# Side-chain swaps in a nanobody against an Alteromonadaceae DUF493 protein

## The starting design and its pose

The starting design was a 125-residue nanobody (VHH), modelled against a largely helical face of a DUF493 domain-containing protein from Alteromonadaceae. Nothing was measured in a laboratory; all structures and outcomes came from computational prediction.

Target sequence: MENQIEYQFPSEPQAYRFLNTVSHFDCEGLVVKYGQSSRHVKVKYRYAVGEFDGTLSKLDDLARELAGEEVS

Starting nanobody: QVQLVESGGGSVQAGGSLRLSCAASGNTSRLFAMGWFRQGPGKEREGVASIVRVVGTTYYTDSVKGRFTISQDNAKNTIYLQMNSLKPEDTAMYFCAGEDLDPPPRPGPEGFDYWGRGTQVTVSS

Predicted complex (target, then binder):
Amino acid sequence: MENQIEYQFPSEPQAYRFLNTVSHFDCEGLVVKYGQSSRHVKVKYRYAVGEFDGTLSKLDDLARELAGEEVS
Amino acid sequence: QVQLVESGGGSVQAGGSLRLSCAASGNTSRLFAMGWFRQGPGKEREGVASIVRVVGTTYYTDSVKGRFTISQDNAKNTIYLQMNSLKPEDTAMYFCAGEDLDPPPRPGPEGFDYWGRGTQVTVSS
Repeated sequence: MENQIEYQFPSEPQAYRFLNTVSHFDCEGLVVKYGQSSRHVKVKYRYAVGEFDGTLSKLDDLARELAGEEVS
Repeated sequence: QVQLVESGGGSVQAGGSLRLSCAASGNTSRLFAMGWFRQGPGKEREGVASIVRVVGTTYYTDSVKGRFTISQDNAKNTIYLQMNSLKPEDTAMYFCAGEDLDPPPRPGPEGFDYWGRGTQVTVSS
């Protein structure tokens, strides 16, 4: 399975901190890059069907710590 | 303010192990990341390992990969450094450091805002 999420942040430093931290996640198929602006970060990754996937929880926790939100 | 207190340093023979601890106190909700730096005699301070608190993502300098493990117990506001297969070149003063959430990130030791007093690790041949 593949997941793609974009997050927005109140500032460029917060977006950078998110991007830099996520780039070191240990998950398959990871692509992380700026999205529609320097305050947006796109994340793509794969996860195995039927196994625990903590990557989404980690992304949401990190975004919340940095005052970011998922873009609908 | 955040205070960092290291413990667990000492002397061991090459091939031995030590476990360092760093307890954080004060306004610990400010901490984005914590980590370990070291400074050997006549050398510059270098990063060893770090961990991002909320997600547990870790970093290691190449010379310690596979030998050192950083971990955290967030309930105790404490990080640990398990140091295995120690070598004489690991001899250094080891410092706990904390990165504040607010300032823009900066590379290297300048990106860390809080520092412990250090604990000595000595590895003999």

Residues were numbered sequentially along each chain, not by an antibody scheme. In the binder's CDR2, Val52 lay against target Thr21, Val54 against Asp61, Leu62 and Glu65, and Val55 against Phe25, Lys58 and Leu62. Binder Thr57 met target His24 and Phe25, and binder Tyr59 also met His24. From CDR1, Phe32 rested on target Arg17, Leu62 and Leu66.

CDR3 gathered around target Arg17, which formed a salt bridge with binder Glu99 and backbone hydrogen bonds with binder Asp100, Leu101 and Pro103. Leu101 also touched target Glu65. Further along the loop, Pro104 contacted target Pro13, and Pro105 contacted target Pro13, Tyr16 and Arg17.

Each variant was made from, and compared with, the working design, meaning the best design up to that point.

## CDR2 and the contacts with target Glu65

Y59S left predicted binding about unchanged. The binder's tyrosine had leaned on target His24, which the smaller serine only grazed, suggesting that the ring contributed little. The working design kept Tyr59.

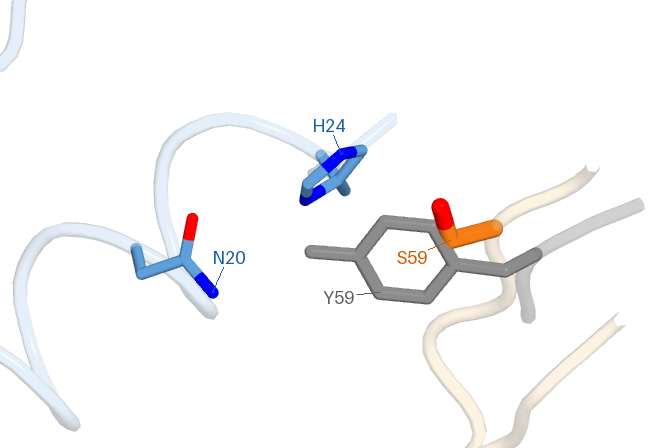
Y59S beside target Asn20 and His24, with the old side chain in gray, the new one in orange and target residues in blue. Throughout, dashed lines are the polar contacts of just the one model drawn; the discussion ignores those that don't recur across predictions.

The T57P variant ranked lower than the working design. Binder Thr57 had contacted target His24 and Phe25, but with proline the complex could not be placed reliably. Proline removes a backbone NH and restricts backbone angles, which may have distorted CDR2.

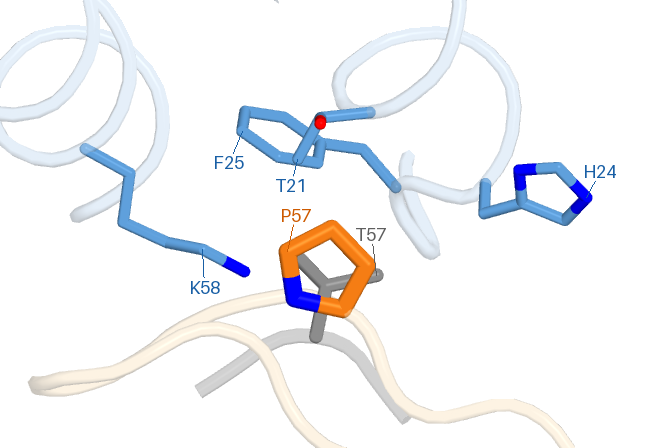
T57P laid onto the earlier design's pose, with target Thr21, His24, Phe25 and Lys58.

L101V was predicted to weaken binding. The binder's leucine had made a backbone hydrogen bond with target Arg17 and reached target Glu65; the variant's pose was uncertain. Valine is also hydrophobic but is one carbon shorter, so it may have lacked the necessary reach.

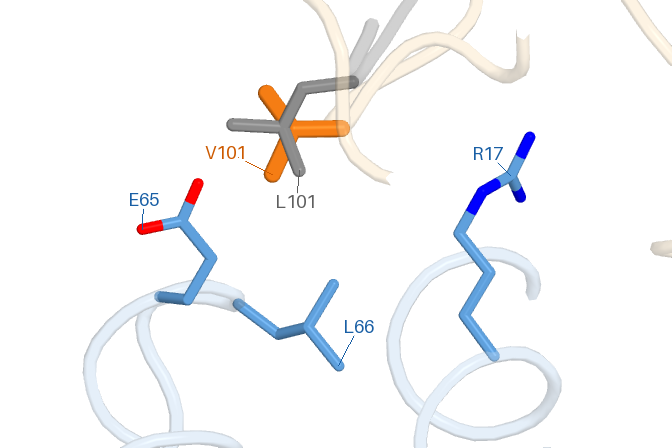
L101V with target Arg17, Glu65 and Leu66.

With V54A, the modelled interaction got weaker. Binder Val54 had fitted against target Asp61, Leu62 and Glu65, and no dependable arrangement emerged for alanine. A single methyl group probably covered too little of the leucine and the carbon stems of the two acids.

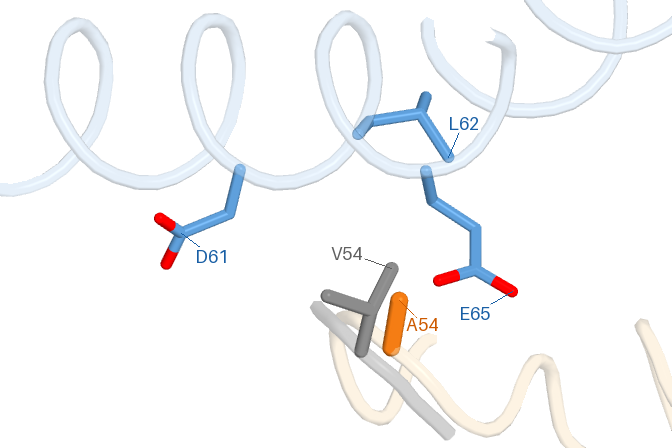
V54A with target Asp61, Leu62 and Glu65.

V52N scored below the working design. The binder's valine had rested on target Thr21, whereas the asparagine's contacts could not be established. An amide is costly to bury without hydrogen-bond partners, and it may have found none here.

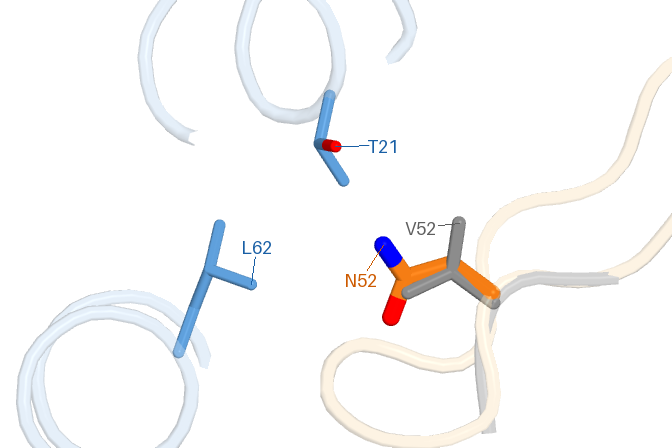
V52N superposed on the earlier design's pose, with target Thr21 and Leu62.

T57D reduced predicted binding. The contacts of binder Thr57 with target His24 and Phe25 gave way to an ill-defined complex. Although target Lys58 was nearby, a carboxylate plausibly suited the aromatic surface poorly.

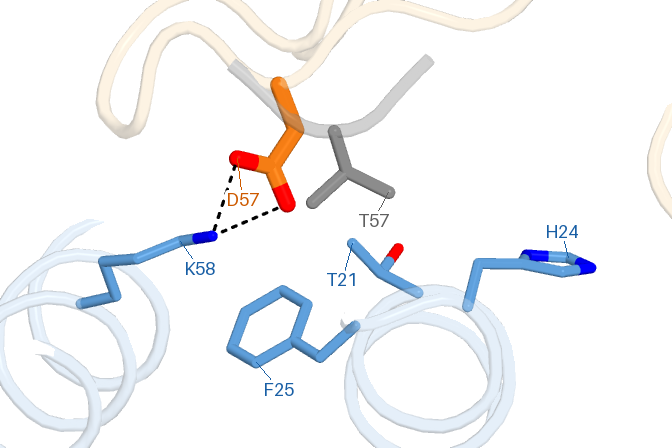
T57D with target Thr21, His24, Phe25 and Lys58.

The V55D variant also ranked lower. Binder Val55 had sat among target Phe25, Lys58 and Leu62, and the aspartate variant had no settled placement. The cost of stripping water from a charge at this largely nonpolar site probably outweighed any attraction to the lysine. The starting sequence remained the working design.

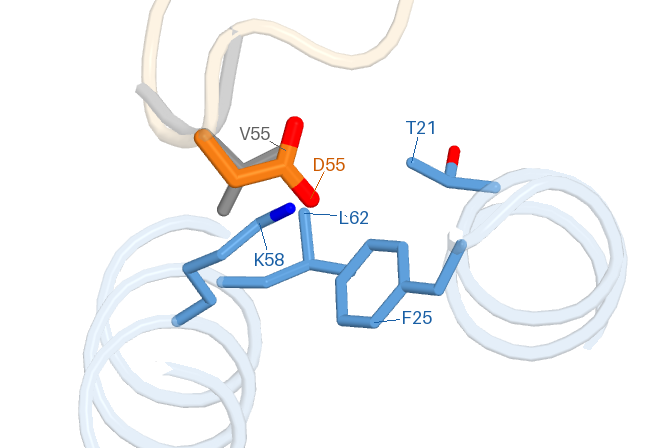
V55D laid onto the earlier design's pose, with target Thr21, Phe25, Lys58 and Leu62.

## The base of CDR3

D113Q improved predicted binding and was carried into the working design. Neither aspartate nor glutamine at binder position 113 touched the target consistently, so the contacts did not explain the result. Removing the charge may have acted indirectly, for example on the conformation of CDR3.

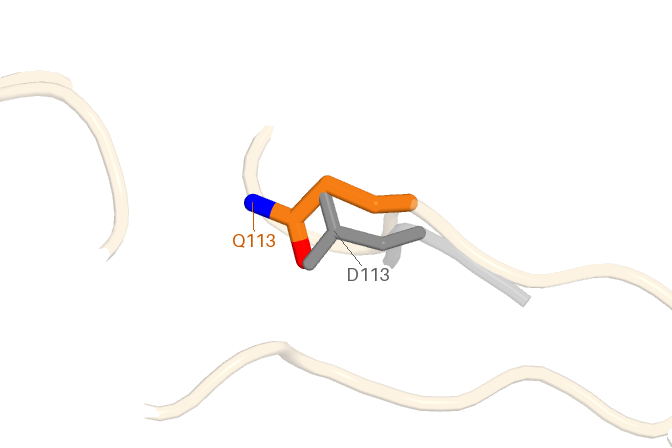
D113Q, with no target residue close enough to be drawn.

## CDR2 around target Phe25

T57P, now made alongside Gln113, scored far below the working design. Binder Thr57 had contacted target His24 in this background, and proline again left the pose unresolved. The repeat supported the inference that proline did not suit this stretch of backbone.

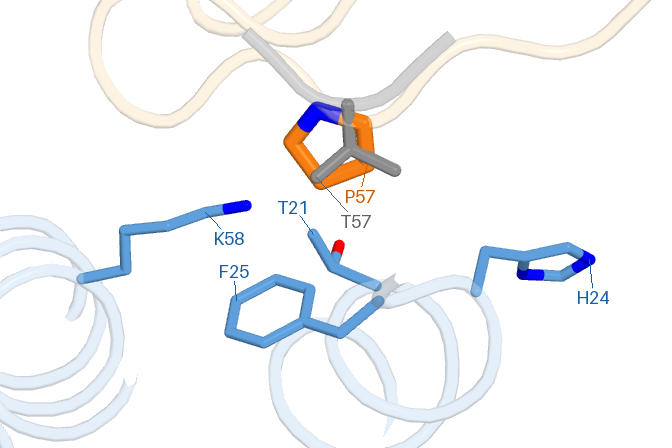
T57P superposed on the earlier design's pose, with target Thr21, His24, Phe25 and Lys58.

With T57V, the modelled interaction got stronger, and the swap was kept. Where the binder's threonine had lain against target His24 alone, valine engaged Thr21, His24 and Phe25. Valine has nearly the same branched shape, with a methyl in place of the hydroxyl. It probably preserved the loop geometry while offering more nonpolar surface, a reading consistent with the proline and aspartate results.

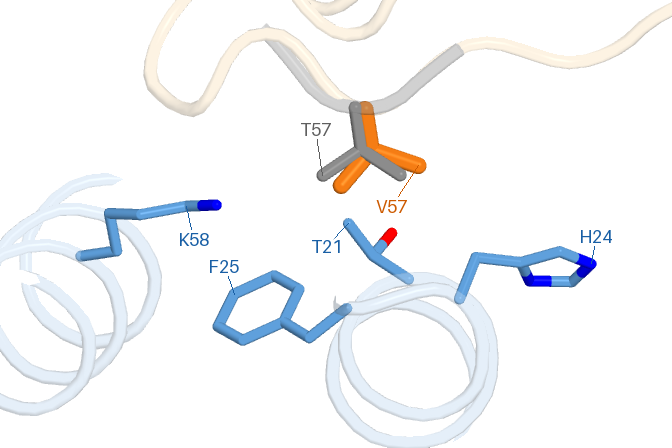
T57V with target Thr21, His24, Phe25 and Lys58.

V55F was predicted to weaken binding greatly. The binder's valine had nestled against target Phe25, Lys58 and Leu62, but the phenylalanine variant could not be positioned with any certainty. Hydrophobicity alone appeared insufficient, and the ring was probably too large for the space.

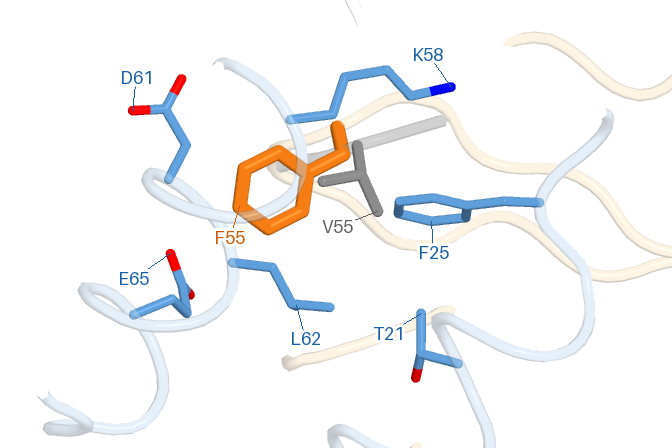
V55F with target Thr21, Phe25, Lys58, Asp61, Leu62 and Glu65.

## The sites around target Arg17 and Leu62

The E99D/P104M variant ranked far lower than the working design. Binder Asp99 retained the salt bridge with target Arg17, and binder Met104 brushed target Pro13 where proline had brushed both Pro13 and Arg17. The pose shifted, however: binder Val55 lost target Phe25, and binder Leu101 lost both its hydrogen bond with Arg17 and its contact with target Glu65. The shorter acid may have held the salt bridge at the expense of the surrounding fit, although neither swap was tested alone.

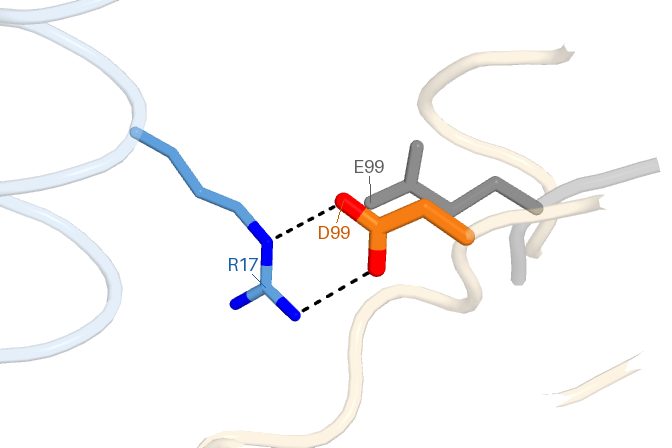
The E99D swap with target Arg17.

V55D, repeated with Gln113 and Val57 in place, sharply reduced predicted binding. Once more, no reliable pose replaced the fit of binder Val55 against target Phe25, Lys58 and Leu62. The adopted swaps had apparently not made this site tolerant of a charge.

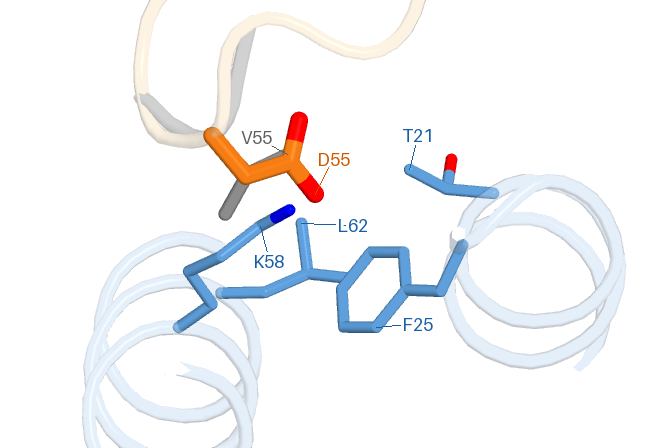
V55D superposed on the earlier design's pose, with target Thr21, Phe25, Lys58 and Leu62.

With E99P/L101K, the modelled interaction got much weaker. Binder Glu99 and Leu101 had both engaged target Arg17, with the leucine also meeting target Glu65, and the variant's contacts were indeterminate. Proline could not supply the salt bridge, and lysine would have brought a positive charge near Arg17, even if it could pair with Glu65. Either swap or both could have been responsible.

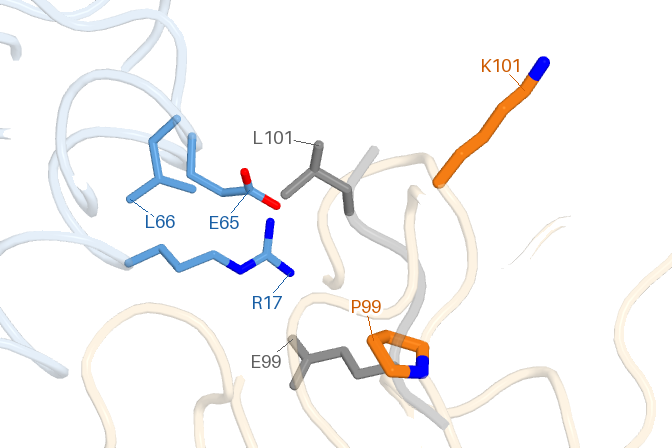
E99P/L101K laid onto the earlier design's pose, with target Arg17, Glu65 and Leu66.

V55N scored far below the working design. The model could not say where asparagine would lie relative to target Phe25, Lys58 and Leu62, the partners of binder Val55. Because asparagine is neutral, the result suggested that polarity was unfavorable here even without a charge.

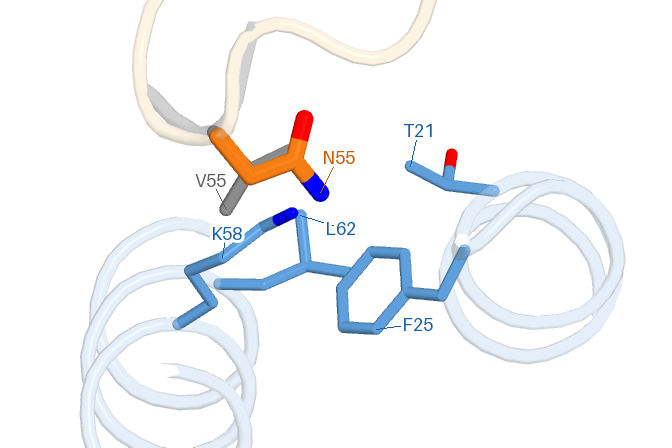
V55N superposed on the earlier design's pose, with target Thr21, Phe25, Lys58 and Leu62.

D100E/P104L was predicted to weaken binding. Binder Asp100 had only skimmed target Arg17 in the working design, and glutamate made no lasting contact. Binder Leu104 settled against target Pro13, where proline had made only marginal contact with Pro13 and Arg17. Closer packing at Pro13 thus brought no net benefit, though the effects of the two swaps could not be separated.

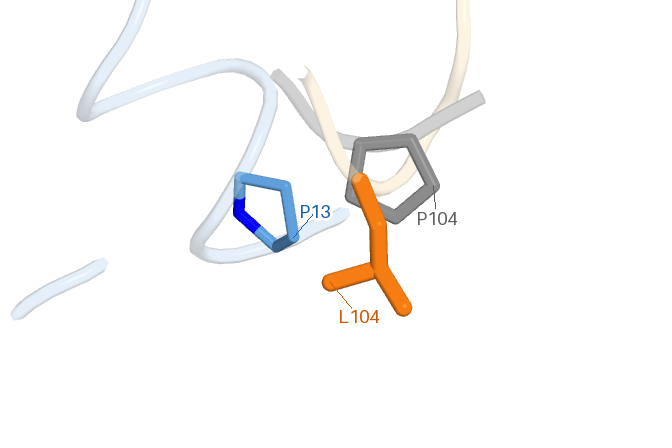
The P104L swap with target Pro13.

L101I/P103V greatly improved predicted binding, and both swaps entered the working design. Binder Ile101 kept leucine's backbone hydrogen bond with target Arg17 and its contact with Glu65, and additionally reached target Leu66. Binder Val103 formed a backbone hydrogen bond with Arg17, which Pro103 had by this stage only grazed. Binder Pro105 also regained its contact with target Pro13. Isoleucine's different branching may have fitted the helix better, and replacing proline may have let the loop settle around the arginine, but the gain could be assigned only to the pair.

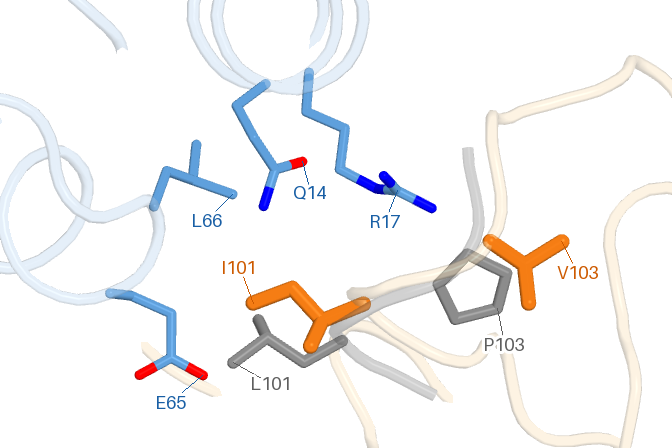
L101I/P103V with target Gln14, Arg17, Glu65 and Leu66.

The V55Y variant ranked far lower than the new working design. Binder Val55 had still been seated against target Phe25, Lys58 and Leu62, and tyrosine left the binding mode in doubt. As with phenylalanine, an aromatic ring was probably more than the site could hold.

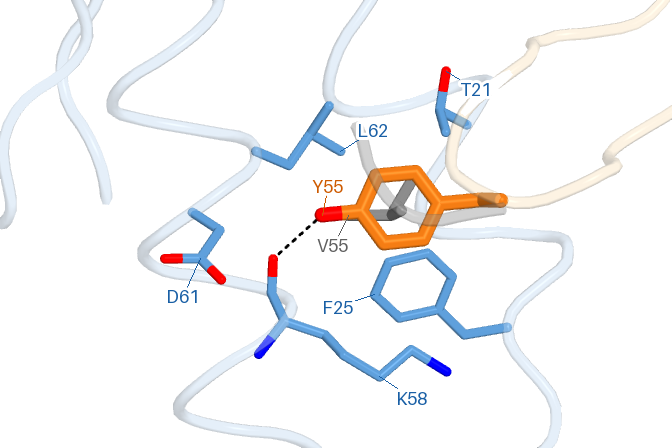
V55Y with target Thr21, Phe25, Lys58, Asp61 and Leu62.

I101T made the modelled interaction much weaker and was not kept. Binder Thr101 preserved the backbone hydrogen bond with target Arg17 but lost isoleucine's contacts with target Glu65 and Leu66. A contact gained between binder Pro104 and target Pro13 did not compensate. Together with L101V, this suggested that the position needed nonpolar reach, and that branching next to the backbone was not enough.

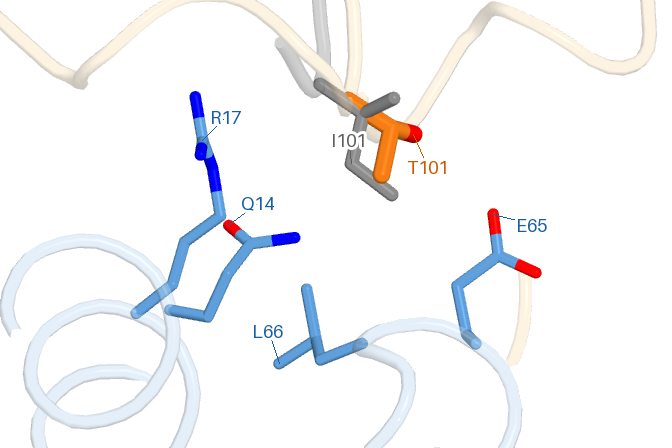
I101T with target Gln14, Arg17, Glu65 and Leu66.

## The interface as a whole

The best design overall carried T57V/L101I/P103V/D113Q. It ranked far higher than the starting design, and its interface was predicted with confidence.

Final nanobody: QVQLVESGGGSVQAGGSLRLSCAASGNTSRLFAMGWFRQGPGKEREGVASIVRVVGVTYYTDSVKGRFTISQDNAKNTIYLQMNSLKPEDTAMYFCAGEDIDVPPRPGPEGFQYWGRGTQVTVSS

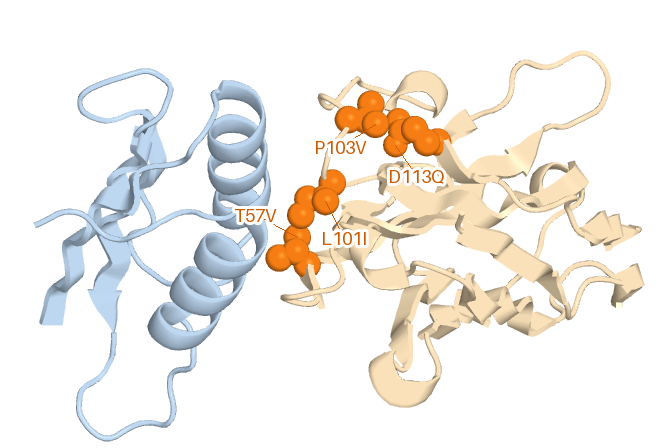
The whole final complex, with the target in pale blue, the binder in pale orange and the side chains that differ from the start as orange spheres.

The predictions favored compact, nonpolar side chains across the target surface formed by Thr21, His24, Phe25, Leu62 and their neighbors. Valines at binder positions 52, 54, 55 and 57 served this role. Position 55 tolerated neither the polar residues nor the aromatic rings tried there. Asparagine at 52, alanine at 54, and proline or aspartate at 57 were also disfavored, whereas the ring of binder Tyr59 appeared dispensable.

Around target Arg17, the favored arrangement combined a salt bridge from binder Glu99 with backbone hydrogen bonds at binder positions 100, 101 and 103. Binder Phe32 and Pro105 flanked the arginine, although neither was varied. Ile101, long and nonpolar enough to reach target Glu65 and Leu66, was preferred in combination with Val103, and binder Gln113 was favored without any evident contact. Swaps at binder positions 99, 100 and 104 ranked lower but came only in pairs, leaving their individual requirements less certain. The changes that the predictions most clearly argued against were bulk or polarity at binder position 55, proline at 57, and a shortened side chain at 101.